# Swapping side chains on a nanobody against acylphosphatase

The target is acylphosphatase from Acinetobacter, a small enzyme that hydrolyzes acyl phosphates. The binder, a nanobody, is modelled at a site where a helix lies beside the edge of a sheet.

Target sequence: MQQGFYLTVMGKVQGVGYRRWFAKQAQAKGLTGYVKNLANGEVEAVIYGERCAVQEMLDQSLVGPSRAEVTYLHYRSYDQTDDQGFSIVR

Starting nanobody: QVQLQESGGGLVQPGGSLRLSCAASGSIVSKSHVGWYRQAPGKQREPVAISTKIGITRYAEPVKGRFTISRDNAQNKVYLQMNSLKPEDTAVYYCWLMNTALLLHSWGQGTQVTVSS

Backbone model:
Amino acid sequence: MQQGFYLTVMGKVQGVGYRRWFAKQAQAKGLTGYVKNLANGEVEAVIYGERCAVQEMLDQSLVGPSRAEVTYLHYRSYDQTDDQGFSIVR
Amino acid sequence: QVQLQESGGGLVQPGGSLRLSCAASGSIVSKSHVGWYRQAPGKQREPVAISTKIGITRYAEPVKGRFTISRDNAQNKVYLQMNSLKPEDTAVYYCWLMNTALLLHSWGQGTQVTVSS
């Protein structure tokens, strides 16, 4: 069953390796989408793929890499069909 | 749906302690991320403490060393122990829960904490 989410990640999440870590996790799970730093200091992402993999990615998004301090995760359903892999957007 | 109900707020002197409690409907605390946030008058809601379902805890800088988040999975409750309280800790405190398997995230109604001499 395929499922997609748009999410925003808040906390100490820029300049700490979050996007690179996120992309590596998502690629390992076979997810498509992207991750991008926002001007307000947050990180946004789209993840799309198999339901269990997407749910695991949401759980890991709140954890982050060791240098990150994630303090809030907002997510909502998202119909994404265009991405062929998982990328870091600059 | 999950309902969250906070309790344990009140008026306390600077340097005092309070323990907030959050009761969740349903037996899902053990499989969820949980947290405490606060909102002072005229300010945005801000994070205080988070406990991930895999056992990682994080605290906002102003409360590190003074506040402790914990959970009681058997009673389906989340706690915030607040020590060495300061006037700047005055706010409405909200319990938060996220369960990705059920695609739920919920806020409690809030409990007022007032630190004043």

Numbering runs sequentially along each chain, not by an antibody scheme. The target's helix includes Q55, L58, D59, L62 and V63, and a loop carrying E69 and V70 leads into the strand from T71 to Y75. Another strand contributes Q3 and F5. All structures and changes in binding described here come from prediction, not measurement.

Each mutant is made from the working design, the best nanobody so far, and compared with it. Swaps are always in the binder.

## T100->H + L103->Y

In the binder's CDR3 loop, T100 lies against target L58 and hydrogen-bonds to D59, while L103 touches target F5. The mutant comes out far behind in the prediction. It has no reliable modelled position, so contacts cannot explain the loss.

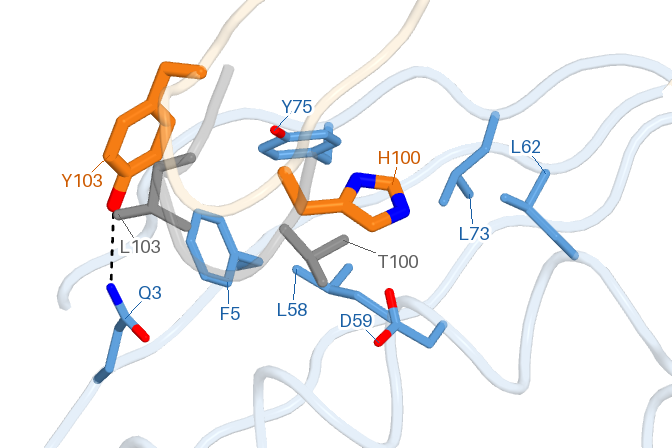
T100->H + L103->Y near target F5, L58 and D59, with old side chains gray, new ones orange and target residues blue. Dashes in these pictures mark polar contacts in a single prediction; a bond that most other predictions lack is treated as absent in the text.

## I56->M + R58->K

In CDR2, I56 grazes target V63, and R58 rests on target E69 while hydrogen-bonding to the backbone of L62 and V63. Predicted binding is reduced. Methionine meets V63 more fully, and lysine keeps the backbone bonds but leaves E69. That lost contact may outweigh the added packing.

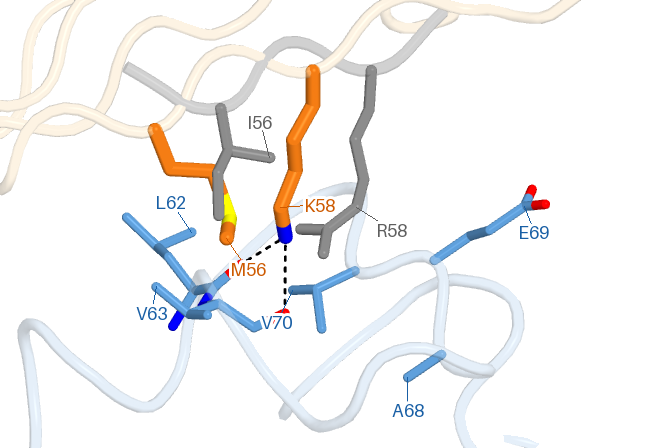
I56->M + R58->K beside target L62, V63 and E69.

## I54->R + R58->L

Binder I54 sits against target V63, and binder R58 spans target L62, V63 and E69. The modelled interaction gets weaker. The new arginine forms a salt bridge with target E56, but leucine only brushes L62, and packing elsewhere on target T71 and L73 is lost. Leucine's side chain cannot hydrogen-bond to backbone, which probably contributes.

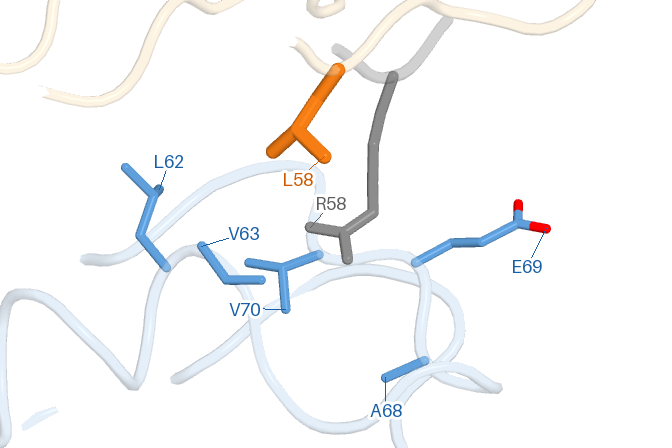
R58->L beside target L62, V63 and E69.

## A101->R + L103->F

Binder A101 scarcely reaches target Q55, and binder L103 touches only target F5. Predicted binding is improved, and this mutant becomes the working design.

Phenylalanine contacts target Q3, F5, R51, Q55, L58 and Y75. The backbones of binder R101 and L104 hydrogen-bond to target Q55 and Y75, respectively. A broad ring plausibly fills the space between helix and sheet better than leucine, although the two swaps are not tested separately.

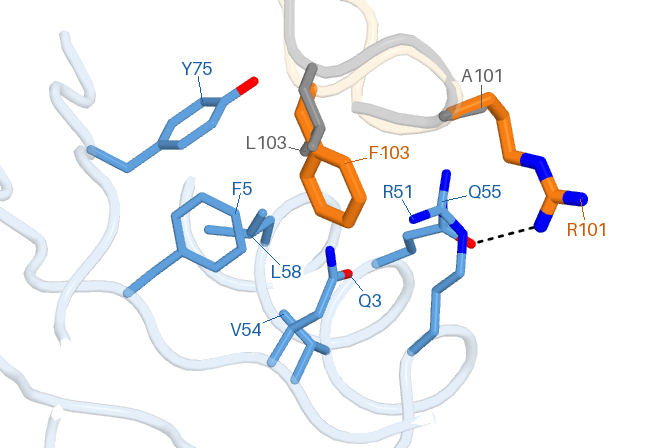
A101->R + L103->F among target F5, R51, Q55, L58 and Y75.

## N99->Y

Binder N99 makes only glancing contact with target Y75. The swap is predicted to be helpful and is carried forward. Tyrosine hardly touches Y75 either, but the backbone of binder F103 gains a hydrogen bond to it, while binder M98 loses contact with target L62. Any benefit seems indirect, perhaps through the loop's shape.

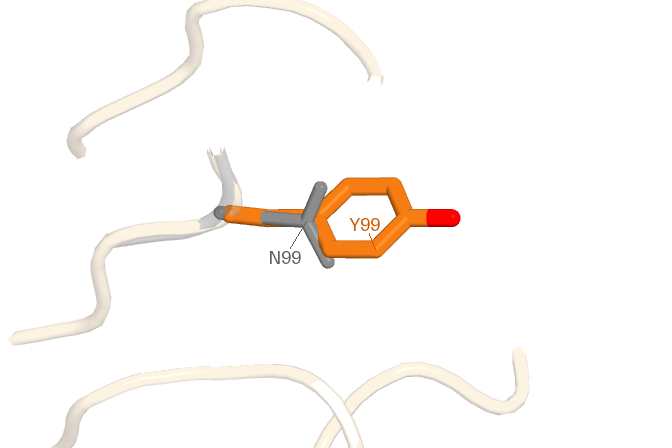
N99->Y, with no target residue near enough to draw.

## R58->N + H105->F

Binder R58 now bonds to the backbone of target L62, V63 and V70 and rests on E69, while binder H105 touches target Y75. The modelled interaction gets stronger, and both swaps join the working design.

Asparagine keeps the E69 contact and the V70 bond, and phenylalanine lies against target Y72. Neighbors adjust too: binder I50 gains target L62, binder I56 takes over at target V63, and binder Y37 loses its bond to target T71. The gain may come from aromatic packing, this resettling, or both.

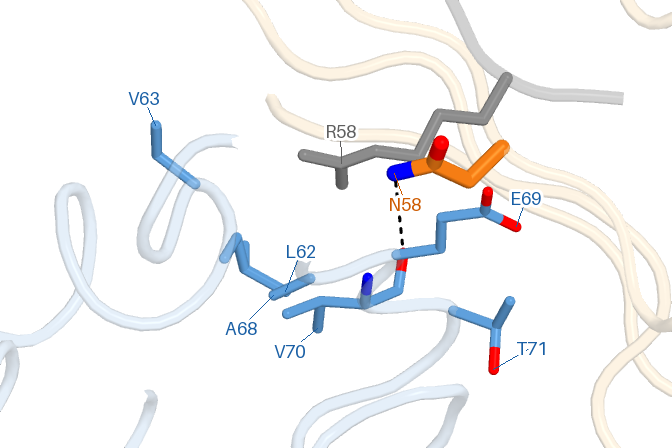
R58->N beside target L62, V63, E69 and V70.

## M98->F + Y99->N

Binder M98 lies on target L73 and Y75, while binder Y99 has no lasting contact. This mutant comes out ahead in the prediction and becomes the working design. Phenylalanine keeps both strand contacts and reaches L58 and L62 on the target's helix. The restored asparagine has no steady partner. Bridging these hydrophobic residues is a plausible reason, though an indirect effect of position 99 cannot be excluded.

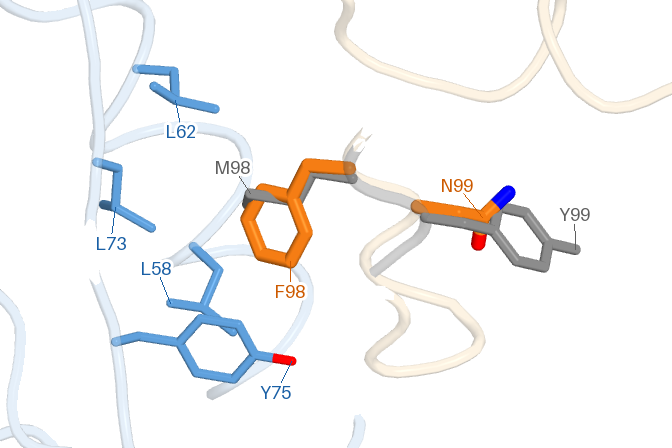
M98->F + Y99->N with target L58, L62, L73 and Y75.

## H33->R + K53->N

Binder H33, in CDR1, hydrogen-bonds to target D59 and touches L62. Binder K53 forms a salt bridge with the same aspartate. Predicted binding is much weaker, and no trustworthy complex emerges. Disturbing two partners of one carboxylate may be responsible, but there are no contacts to confirm it.

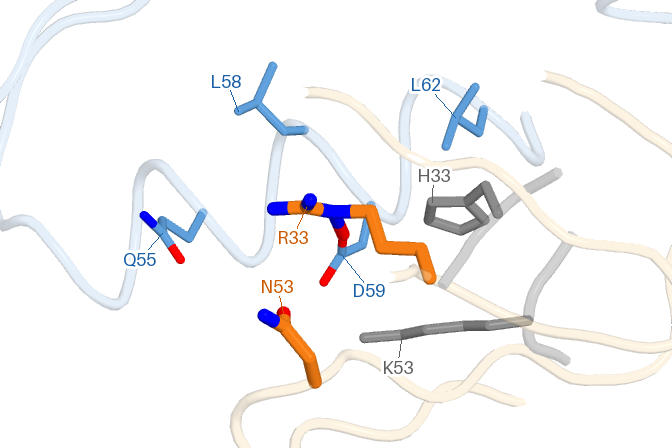
H33->R + K53->N near target D59 and L62.

## I50->L + F105->P

Binder I50 contacts target L62 and T71, and binder F105 now meets both target Y72 and Y75. The pair is predicted to be harmful. Leucine trades L62 for V70, proline keeps only Y75, and binder I56 leaves target V63. Thinner packing on the helix could explain this, as could proline's constraint on the backbone.

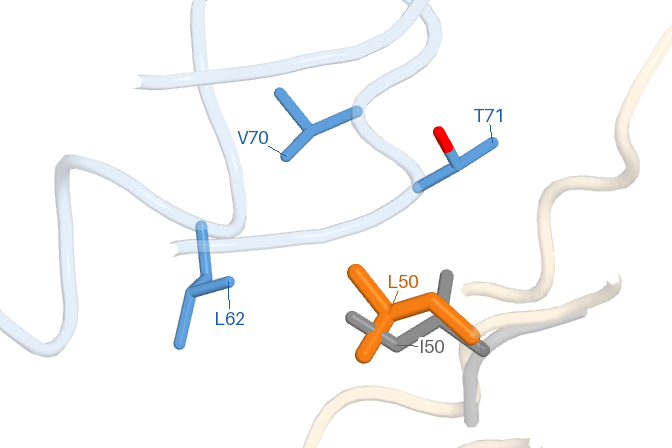
I50->L beside target L62, V70 and T71.

## H33->Y + T100->Q

Binder H33 and T100 both hydrogen-bond to target D59, and they touch target L62 and L58, respectively. Predicted binding is greatly reduced. The mutant cannot be placed with confidence, so it is only a guess that the larger side chains crowd the aspartate.

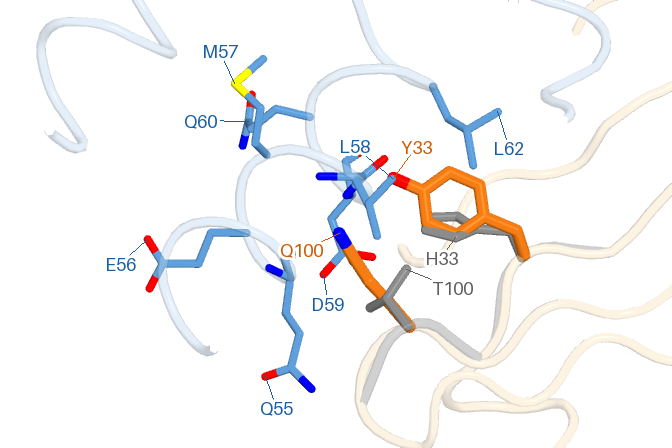
H33->Y + T100->Q laid onto the working design's pose, near target Q55, L58, D59 and L62.

## Y59->F + F103->W

Binder Y59 skims target T71, while binder F103 nestles among target Q3, F5, R51, Q55 and L58. Predicted binding is essentially unchanged, and the working design stays. Tryptophan covers the same residues and leans on Y75, though binder R101 loses its backbone bond to target Q55. The space apparently accepts a larger ring without rewarding it.

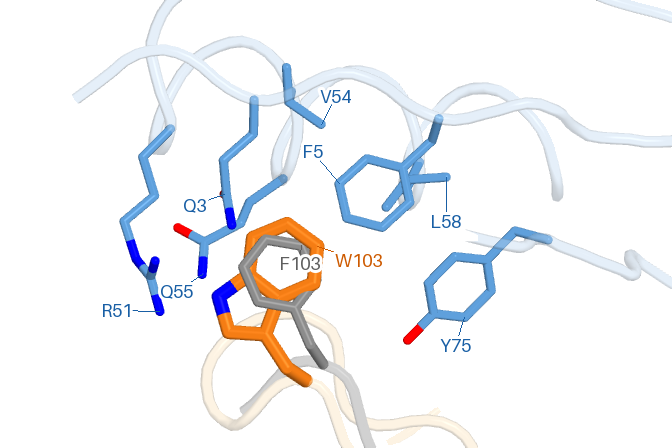
F103->W among target Q3, F5, R51, Q55, L58 and Y75.

## I50->A + F98->N

Binder I50 touches target L62 and T71, and binder F98 bridges target L58, L62, L73 and Y75. The mutant falls behind in the prediction. Alanine retains only T71, and asparagine only Y75, to which it hydrogen-bonds. Both swaps withdraw nonpolar surface from target L62, a likely cost.

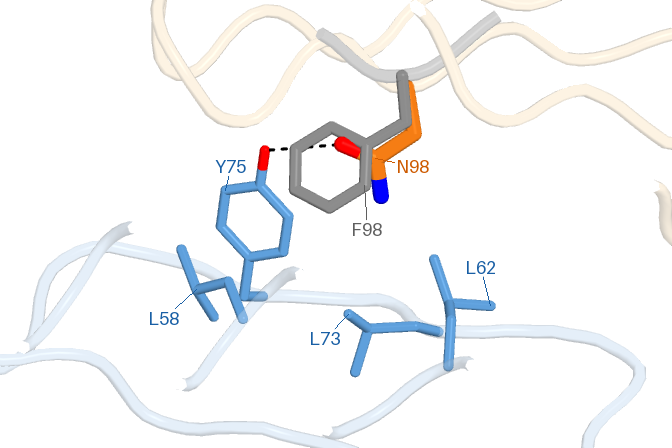
F98->N beside target L58, L62, L73 and Y75.

## Y59->S + R101->H

Binder Y59 has little contact with target T71, and binder R101 bonds to target Q55 through its backbone. The swaps are predicted to be harmless but bring no clear gain, so neither is kept. Serine still skims T71 and histidine preserves the bond, suggesting that neither side chain bears much of the interface.

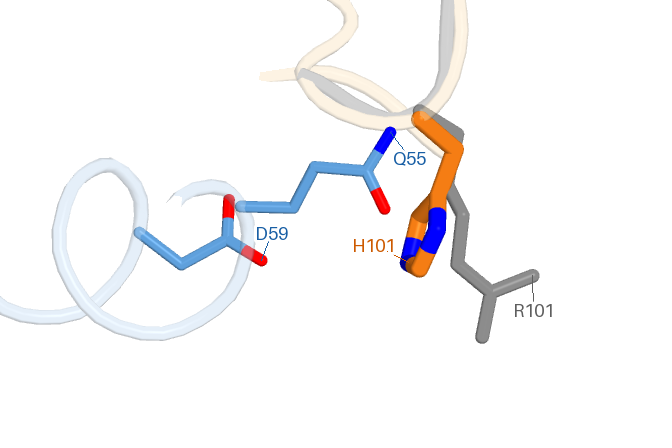
R101->H near target Q55 and D59.

## Y59->W + T100->L

Binder Y59 grazes target T71. Binder T100 fits against target L58 and D59, hydrogen-bonding to D59 and, through its backbone, to Q55. The modelled interaction gets far weaker.

Tryptophan remains peripheral. Leucine touches Q55 and D59 but makes neither bond, and binder F103 loses its backbone bond to target Y75. The likelier culprit is leucine, which puts a bulkier, nonpolar group where a hydroxyl could satisfy the carboxylate.

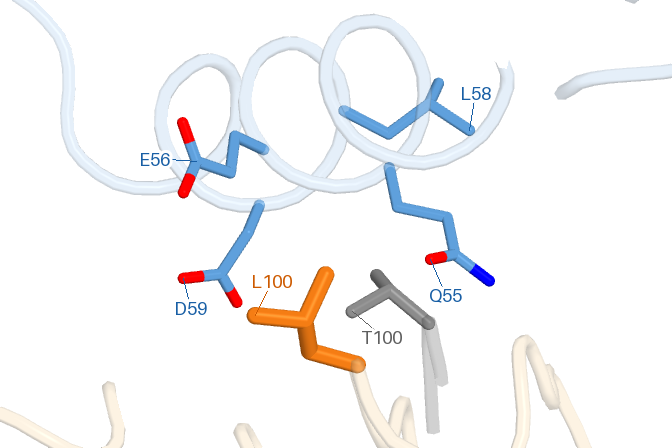
T100->L beside target Q55, L58 and D59.

## F98->N + F105->V

Binder F98 covers target L58, L62, L73 and Y75, and binder F105 meets target Y72 and Y75. Predicted binding is about the same, and the working design is retained. Both new residues contact only Y75, asparagine with a hydrogen bond. The contacts do not explain why so much packing can go, but the result cautions against calling either ring essential.

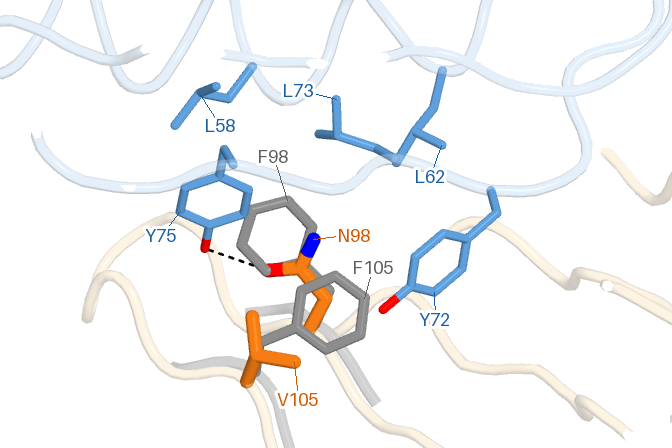
F98->N + F105->V with target L58, L62, Y72, L73 and Y75.

## T52->D + T100->S

Binder T52 lightly touches target L62, while binder T100 engages target Q55, L58 and D59. Predicted binding is weaker. Serine keeps both hydrogen bonds but loses L58, and aspartate just reaches target V63. Threonine's methyl group may matter, or an added negative charge may be unwelcome near target D59.

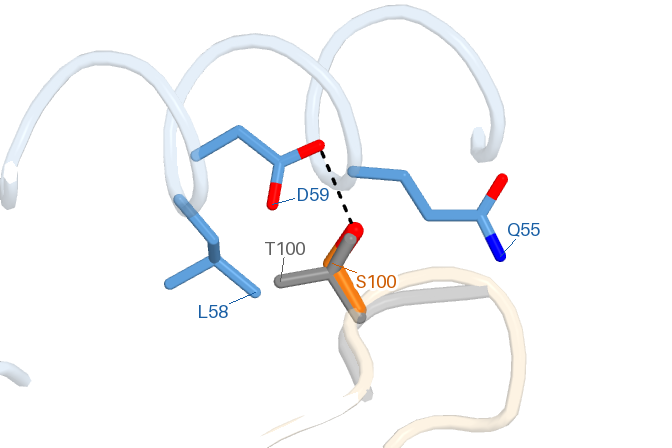
T100->S beside target Q55, L58 and D59.

## F103->L + F105->E

Binder F103 contacts target Q3, F5, R51, Q55 and L58, and binder F105 rests on target Y72 and Y75. Together the swaps are predicted to be very harmful. Leucine's packing shrinks to F5, glutamate only brushes target L73, and the backbones of binder T100 and R101 release target Q55. Underfilling one site while placing a charge beside aromatic residues probably loosens CDR3.

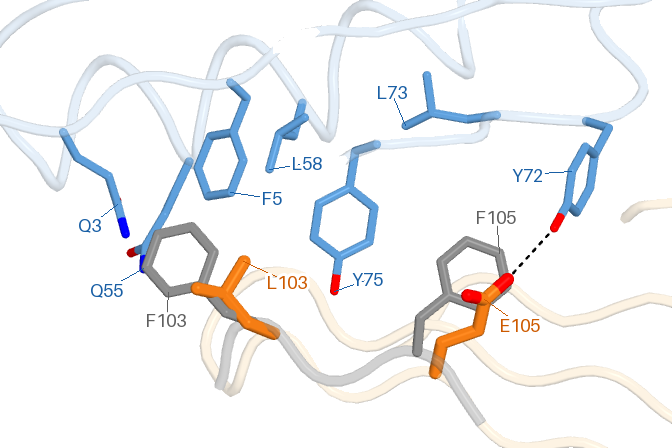
F103->L + F105->E with target F5, Q55, L58, Y72 and Y75.

## F103->Y + F105->V

Binder F103 again starts between target F5 and the helix, and binder F105 on target Y72 and Y75. This mutant comes out behind in the prediction. Tyrosine gains a hydrogen bond to target Q3 but loses R51, valine keeps only Y75, and binder F98 leaves target L58. Since valine is tolerated alongside F98->N, suspicion falls on the added hydroxyl, which may shift the ring.

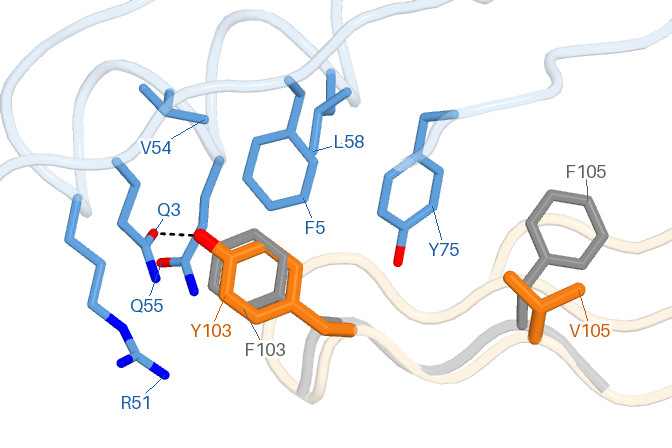
F103->Y + F105->V with target Q3, F5, R51, Q55 and Y75.

## The resulting design

The best design is the one reached with M98->F + Y99->N. It differs from the start by R58->N + M98->F + A101->R + L103->F + H105->F, with position 99 back to asparagine. Its predicted binding is far stronger than the starting nanobody's, and its interface is modelled with confidence.

Final nanobody: QVQLQESGGGLVQPGGSLRLSCAASGSIVSKSHVGWYRQAPGKQREPVAISTKIGITNYAEPVKGRFTISRDNAQNKVYLQMNSLKPEDTAVYYCWLFNTRLFLFSWGQGTQVTVSS

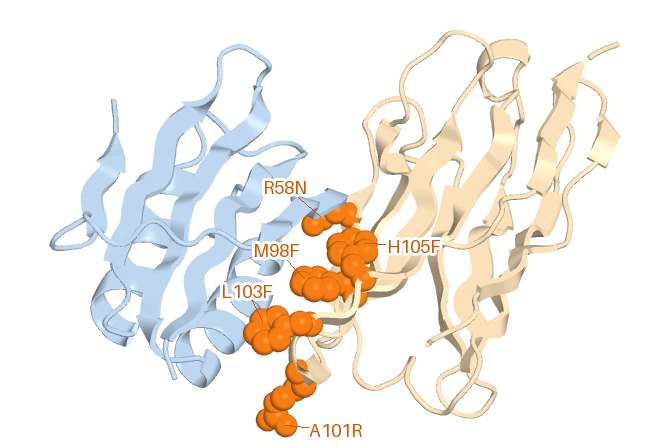
The whole final complex, with the target pale blue, the binder pale orange and side chains that differ from the start as orange spheres.

## What this target wants from a binder

The predictions favor a nonpolar aromatic ring at binder position 103, between target F5 and the helix, with phenylalanine and tryptophan faring alike. They also favor keeping binder H33, K53 and T100 around target D59. Every mutant that alters this polar group falls behind, though each carries two swaps. Threonine seems well suited because it offers both a hydroxyl for the aspartate and a methyl for target L58.

Around this core, the favored design has isoleucine at 50 against target L62 and T71, and asparagine at 58 bonding to the target's loop backbone. Phenylalanines at 98 and 105 extend the packing, although asparagine and valine together do about as well. Binder positions 59 and 101 appear tolerant.

The predictions argue against larger side chains at 33 or 100, leucine or tyrosine at 103, proline or glutamate at 105, and lysine or leucine at 58, as well as against replacing I50. These warnings all rest on paired swaps, and they are strongest where the polar partners of target D59 are disturbed.